Nanobody replacements against a plant serine/threonine protein kinase

The target is a non-specific serine/threonine protein kinase from Pentapetalae, possibly a single domain of it.

Target sequence: MISIQVLDQVTNHFSDNNVSGRGGFGIVYKGELHDGTLVAVKRMKSDAMGTKGMKEFRAEIEVLTKVRHRHLVALLGYCIDGNDRLLVYEYMQQGTLSQHLFDWRGLQFHPLSWKQRVSIALDVGRGVEYLHTLAQQSFIHRDLKSANILLDDDLRAKVADFGLVKIVLKGKYSVDTRLAGTFGYLPPEYAGENFHVPLFFFFIF

Starting nanobody, numbered sequentially: EVQLVESGGGLVQAGESLRLSCAASGSIFINAPMGWYRQPPGKQREGVAAIIGYNHTEYAESVKGRFAISKANAKNTVYLQMNSLRPEDTAVYYCKVVQGGREYWGQGTQVTVSS

This is the structural model for those sequences.
Amino acid sequence: MISIQVLDQVTNHFSDNNVSGRGGFGIVYKGELHDGTLVAVKRMKSDAMGTKGMKEFRAEIEVLTKVRHRHLVALLGYCIDGNDRLLVYEYMQQGTLSQHLFDWRGLQFHPLSWKQRVSIALDVGRGVEYLHTLAQQSFIHRDLKSANILLDDDLRAKVADFGLVKIVLKGKYSVDTRLAGTFGYLPPEYAGENFHVPLFFFFIF
Amino acid sequence: EVQLVESGGGLVQAGESLRLSCAASGSIFINAPMGWYRQPPGKQREGVAAIIGYNHTEYAESVKGRFAISKANAKNTVYLQMNSLRPEDTAVYYCKVVQGGREYWGQGTQVTVSS
């Protein structure tokens, strides 16, 4: 949908000064559209372009084209050009929750208040609940952790990184969906049904 | 690899101001948490100020209202404006950056406040 030439322009030629994240998946750049709108451009690393990486790239697009929620990071576009695979998201200016929860040893700082942490947990829970209760299909996020929770200017949270989301058709569930990332969970046998709902109130703060 | 160099320290009289700079070389993520620590003579290193994300700042109580942390992403530089300095602010000041699960520290700059 979006040309590589446009993404090159809005990221100042994929400048090192525009990098907001780096990992096994590739590199995330901050970009700015002509109207001043900020975007995040995720460029997939070439060695992440194996069968697993391509499956995750397609899954991310498939999930995010079917969902829209205030607590899920919005996909604004994507690019496929030769061997380049890029995803374009809304930009979350305050970074990841993990960056705010990092232990600043010796500082005794409390960078997020109790009220802010509860608000963030509720934001995440609402996003996850939306994914689980969609009318036609359910989406199970299997890697929910603080690094996949992004914060906006008001410290409101949105869930990101949907490449590991499992798509479950209504009326059919998998035992593997009981696995939770950094959040607590209840086993399926406790619920008496073959699906999970993450218990965001059972988070360990 | 990230390398941090502090500058702007020196000898000043109580009540004066100093501005510390921490220039980073290498790749610094735009929203990487950054902060300042200090080690007073004969004491353990203690936190002074941190900036997390775009503009979320935190301060030690002893410096709140007197010190201000800021950053210039285009220059890969974090600043500490220190106003109304007191002899108790005498310390070696260190810059810290956290990214990729690692802590990066500068070598420190001396600040001495005479009475």

All structures and outcomes below are computed predictions, plausible but untested by experiment.

The first candidate makes N31S and G53D in the starting nanobody, our initial template. Asn31 in CDR1 hydrogen bonds to target Tyr91 and the Gln93 backbone, while Gly53 in CDR2 grazes target Gln93 and Gln94. Predicted affinity decreases sharply. The model cannot place this candidate reliably, but serine may be too short for the old bonds, and aspartate may crowd a spot suited to glycine.

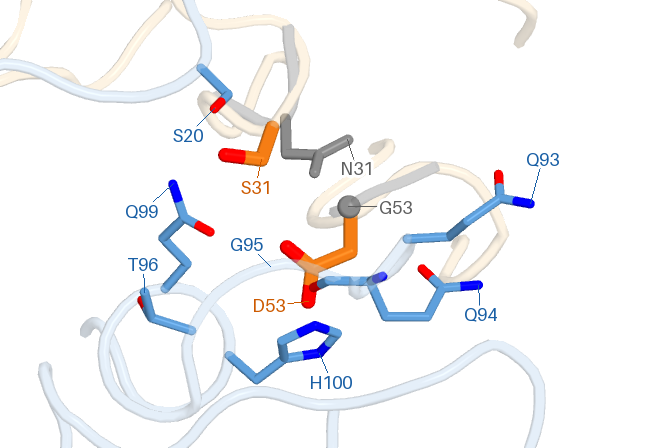
N31S and G53D overlaid on the template's pose near target Gln93 and Gln94, with old side chains gray, new ones orange and target residues blue. Dashes in these pictures mark polar contacts in a single prediction; the description keeps to bonds found in a majority of the models.

Next come I28T, A50M, I52L and G53H. Ile28 has no steady partner, Ala50 touches target Trp104 and Phe109, Ile52 lies against target Gln99, His100, Trp104 and Pro111, and Gly53 makes only glancing contact. This is a much poorer predicted binder. Its position is uncertain, though the added bulk at 50 and 53 could be keeping CDR2 off the surface.

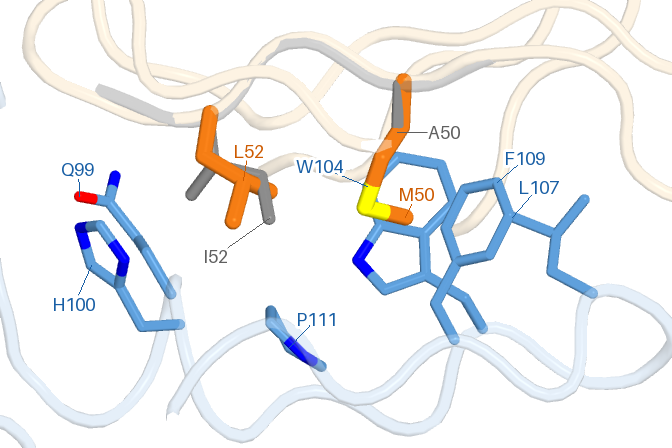
I52L and A50M overlaid on the template's pose beside target His100, Trp104 and Phe109.

Another candidate combines I52L with Y54E, H56F and E58R. Tyr54 holds target Gln93 and Gln94 mostly through its backbone, His56 hydrogen bonds to target His100 and the Pro111 backbone, and Glu58 rests against target Phe109 and Pro111. Predicted affinity increases, and this becomes the template. Glu54 keeps the backbone bonds, adds a salt bridge to target Lys30 and hydrogen bonds to target Tyr91, which Asn31 releases. Leu52 and Phe56 both touch target His100, and Arg58 takes over the bond to the target's Pro111 backbone. The new charge pair is an appealing explanation, although no replacement is isolated.

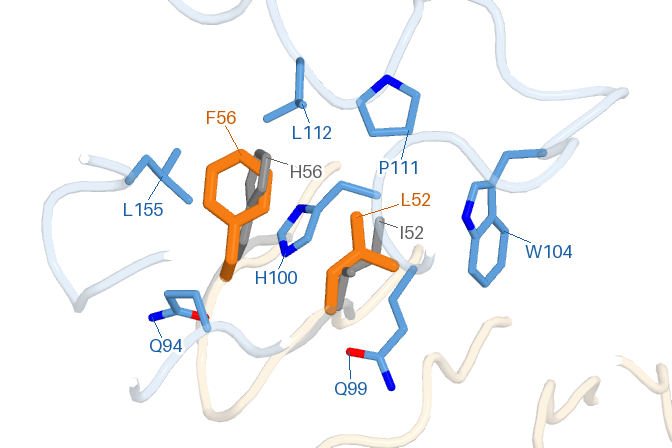
H56F and I52L with target His100, Pro111 and Leu155.

F29D and P33T move the action to CDR1. Phe29 covers the target stretch from Val19 to Arg22, and Pro33 sits against target Gln99 and Trp104. The pair gives a better predicted binder and is carried forward. Asp29 forms a salt bridge with target Arg22, while Thr33 hydrogen bonds to target Gln99 and Asp103 and still touches Trp104. Either or both may help by giving polar target groups a partner that the old nonpolar side chains could not.

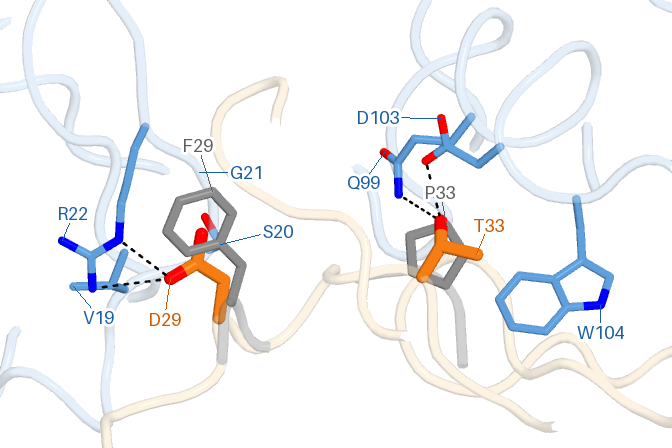
F29D and P33T with target Arg22, Gln99, Asp103 and Trp104.

On that template, the next candidate tries D29P, N31I, A50I and L52K. Asp29 pairs with target Arg22, and Asn31, Ala50 and Leu52 contact target Ser20, Trp104 and His100, respectively. Predicted affinity decreases by a wide margin. Lys52 finds hydrogen bonds to target Gln99 and the Gln94 backbone, but the salt bridge at 29 disappears and Thr33 loses target Gln99. Those losses, perhaps with the cost of partly burying a lysine, seem to outweigh the new contacts.

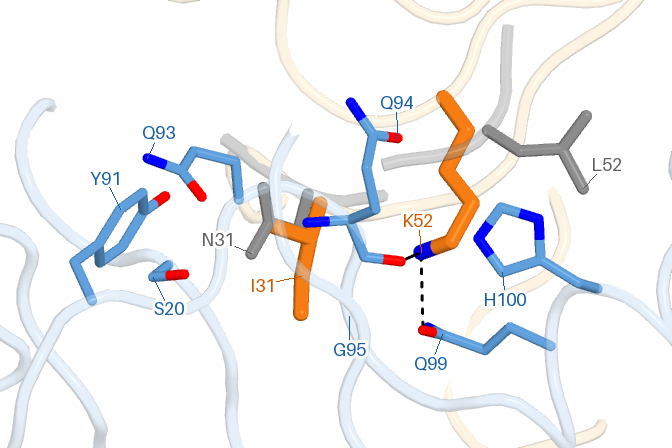
N31I and L52K with target Ser20, Gln94, Gln99 and His100.

Now take G35D and N55Q. Gly35 just brushes target Trp104, and Asn55 hydrogen bonds to target Gln94 through both side chain and backbone. The result is a far poorer predicted binder. The longer Gln55 hardly engages target Gln94, Asp35 gains no real partner, and Thr33 loses its bonds to target Gln99 and Asp103. An acid at 35 may disturb that neighboring threonine.

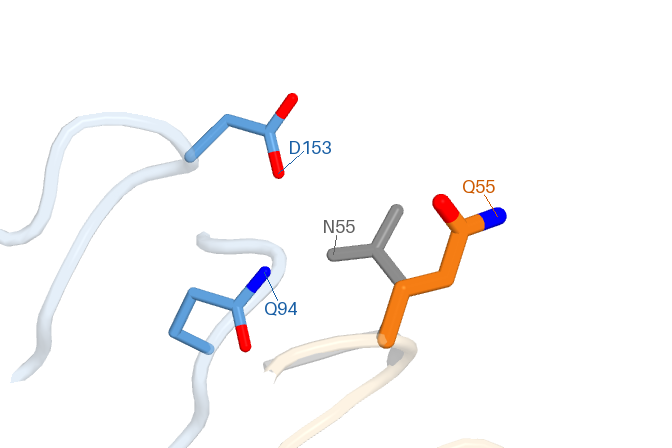
N55Q beside target Gln94 and Asp153.

E54V, N55L and Y59W replace the nanobody's partners for target Lys30, Tyr91 and Gln94, plus a tyrosine that skims target Phe109. There is a large decrease in predicted affinity. All the new side chains make only marginal contact, and even the backbone bonds at 54 and 55 vanish. Hydrophobic groups probably cannot hold the loop against this polar patch.

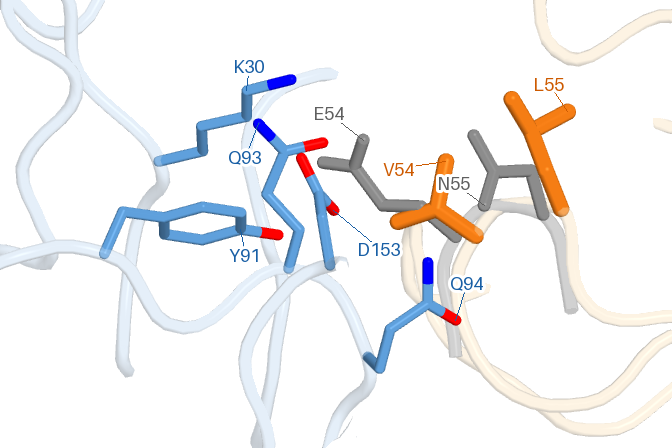
E54V and N55L with target Lys30, Tyr91 and Gln94.

With L52P and N55D, the residues being replaced touch target His100 and Gln94, respectively. The candidate is a much poorer predicted binder, and no dependable placement emerges. Proline could distort CDR2, while aspartate gives up asparagine's side-chain hydrogen bond donor and puts negative charge near target Asp153.

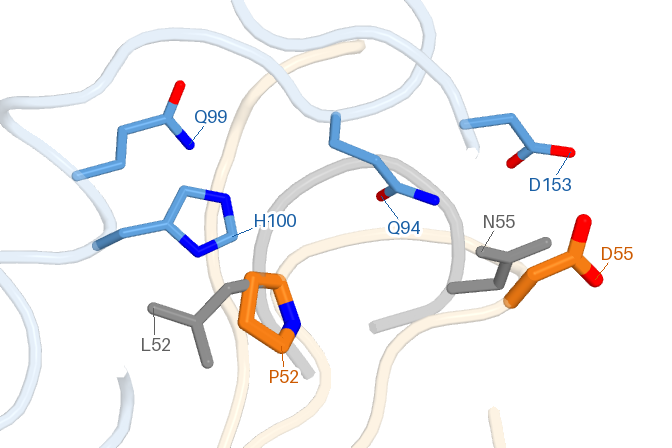
L52P and N55D overlaid on the template's pose near target Gln94, His100 and Asp153.

The following candidate carries G53L, E54Q and N55Q. Gly53 lies lightly along the target around Gln94, Glu54 pairs with target Lys30, and Asn55 bonds to target Gln94. Predicted affinity decreases steeply. Leu53 touches target Gln94, but Gln54 has no stable partner, Gln55 loses the hydrogen bonds, and Phe56 leaves target His100 and Leu155. The loop appears displaced, whether by bulk, lost charge or both.

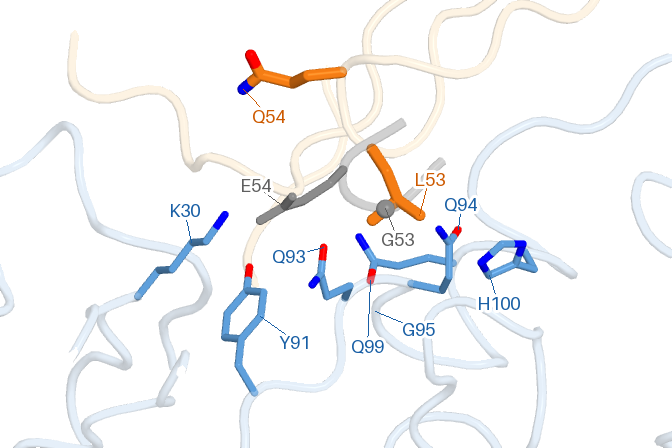
G53L and E54Q with target Lys30, Tyr91 and Gln94.

G35R and F56L alter the glycine near target Trp104 and the ring lying against target His100 and Leu155. Together they make a far poorer predicted binder. Arg35 reaches target Asp103, yet Thr33 loses target Gln99 and Trp104, and Leu56 loses target His100. As with aspartate, a side chain at 35 comes with a disturbed Thr33, which suggests a problem of space more than charge.

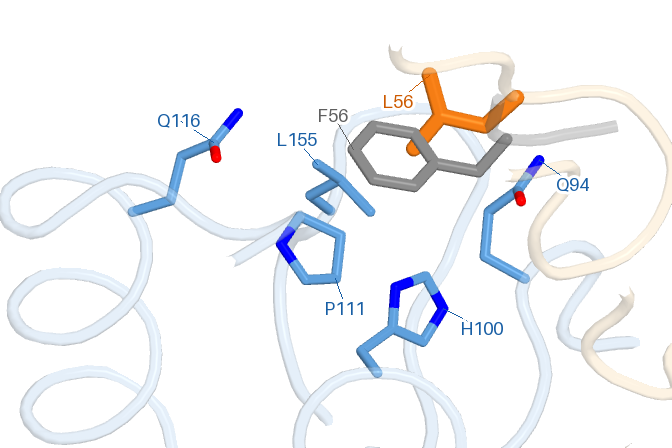
F56L with target Gln94, His100 and Leu155.

Back in CDR1, the replacements are S27H, N31S and T33K. Ser27 is on the fringe of target Asp16 and Arg22, Asn31 touches target Ser20, and Thr33 bonds to target Gln99 and Asp103. Predicted affinity decreases greatly. His27 and Ser31 gain hydrogen bonds to the target backbone, but Lys33 forms no salt bridge with target Asp103, and CDR3 residues Lys96 and Val98 lose that aspartate too. Lysine may simply be too long here.

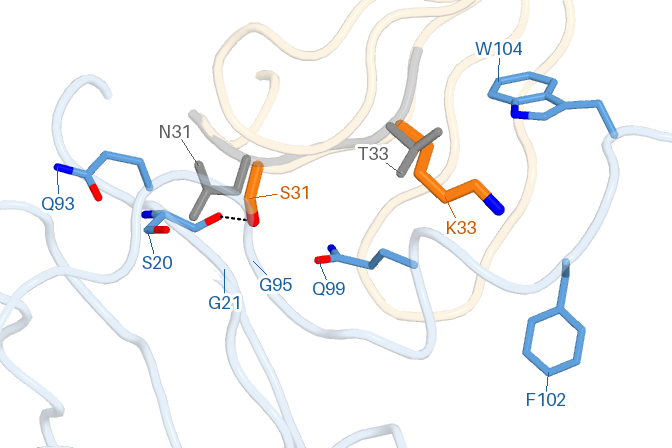
N31S and T33K with target Ser20, Gln99 and Trp104.

The next set is T33H, G35A, E54F and G100A. It removes Thr33's bonds to target Gln99 and Asp103 and Glu54's bridge to target Lys30, and changes one glycine near target Trp104 and another with no lasting contact. This too is a much poorer predicted binder. Without a trustworthy complex the cause is unclear, although giving up both polar anchors is a reasonable suspect.

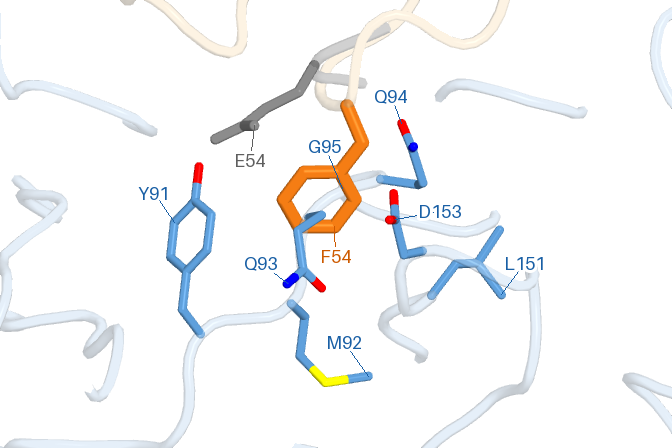
E54F overlaid on the template's pose near target Tyr91, Gln93 and Gln94.

L52I and F56H restore the starting residues, accompanied by R58P. Leu52 touches target His100, Phe56 touches target His100 and Leu155, and Arg58 lies against target Phe109 and Pro111 while bonding to the nearby backbone. This candidate is a better predicted binder and takes over as template. Ile52 extends its contact to target Gln99 and Pro111, and His56 hydrogen bonds to target His100 and the Pro111 backbone. Pro58 keeps the nonpolar contacts. Histidine plausibly suits 56 because it offers both a flat ring and polar nitrogens, but the credit cannot be divided.

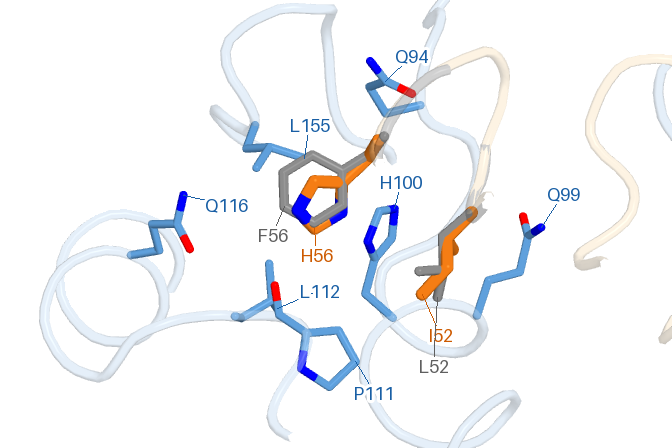
F56H and L52I with target Gln99, His100, Pro111 and Leu155.

From there, T33P, H56Y and P58D replace the threonine bonded to target Gln99 and Asp103, the histidine bonded to target His100, and the proline against target Phe109. A large decrease in predicted affinity follows, and the model settles on no reliable arrangement. Proline at 33 and an acid at 58 were both accommodated in the starting design, so tyrosine's size or the combined loss of hydrogen bonds may be responsible.

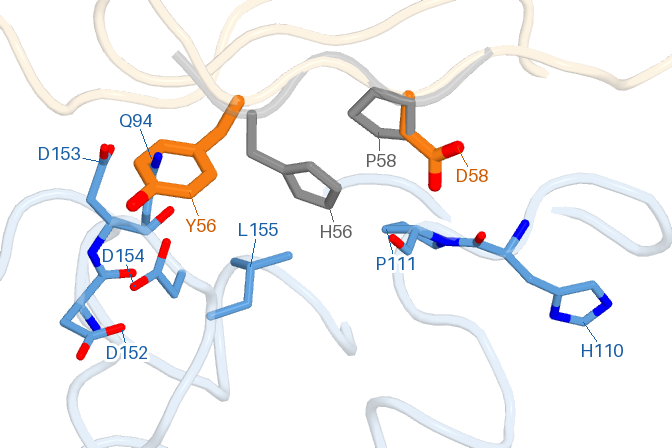
H56Y and P58D overlaid on the template's pose near target Pro111 and Leu155.

H56D and P58Y change just the residues that contact target His100, Leu155, Phe109 and Pro111. The outcome is a far poorer predicted binder, again with an uncertain position. Aspartate would put a charge in place of a ring beside target Leu155, and tyrosine may fit awkwardly at 58.

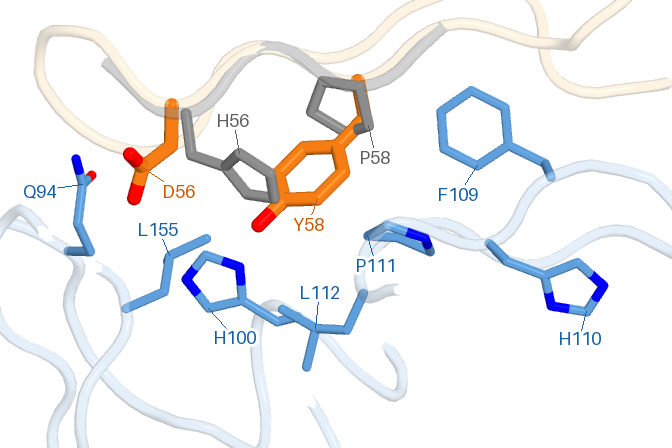
H56D and P58Y overlaid on the template's pose near target His100, Phe109 and Pro111.

G35W, E54S and H56V replace the glycine beside target Trp104 and the partners of target Lys30 and His100. Predicted affinity decreases heavily. No credible complex is available to inspect, but tryptophan probably crowds position 35, while serine and valine cannot reproduce the salt bridge and ring contacts.

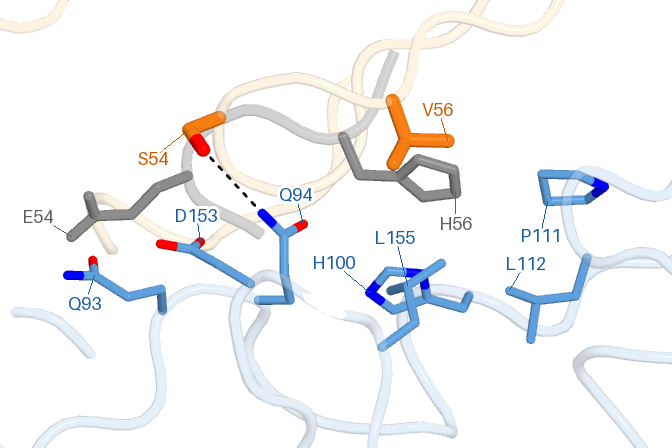
E54S and H56V with target Gln93, Gln94, His100 and Leu155.

The best design overall is the template reached with L52I, F56H and R58P. It differs from the start by F29D, P33T, Y54E and E58P, and is a far better predicted binder with a confidently modelled interface.

Final sequence: EVQLVESGGGLVQAGESLRLSCAASGSIDINATMGWYRQPPGKQREGVAAIIGENHTPYAESVKGRFAISKANAKNTVYLQMNSLRPEDTAVYYCKVVQGGREYWGQGTQVTVSS

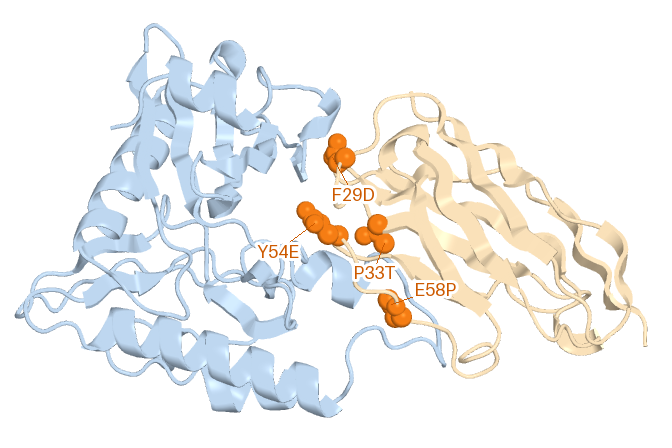
The whole final complex, with the target pale blue, the nanobody pale orange and side chains that differ from the start as orange spheres.

For this target, the predictions favor acids at nanobody positions 29 and 54, facing target Arg22 and Lys30. They favor a small hydroxyl residue at 33 for target Gln99 and Asp103, asparagine at 55 for target Gln94, and histidine at 56 against target His100, Pro111 and Leu155. Nonpolar contact comes from Ile30 near target Val19, Tyr37 and Ala50 against target Trp104, Ile52 against target His100, and Pro58 against target Phe109. The predictions argue against enlarging Gly35, Ala50 or Gly53, putting long side chains at 33, or giving up the polar residues at 54 and 55. Since every candidate changes several positions, these preferences are inferences from combinations.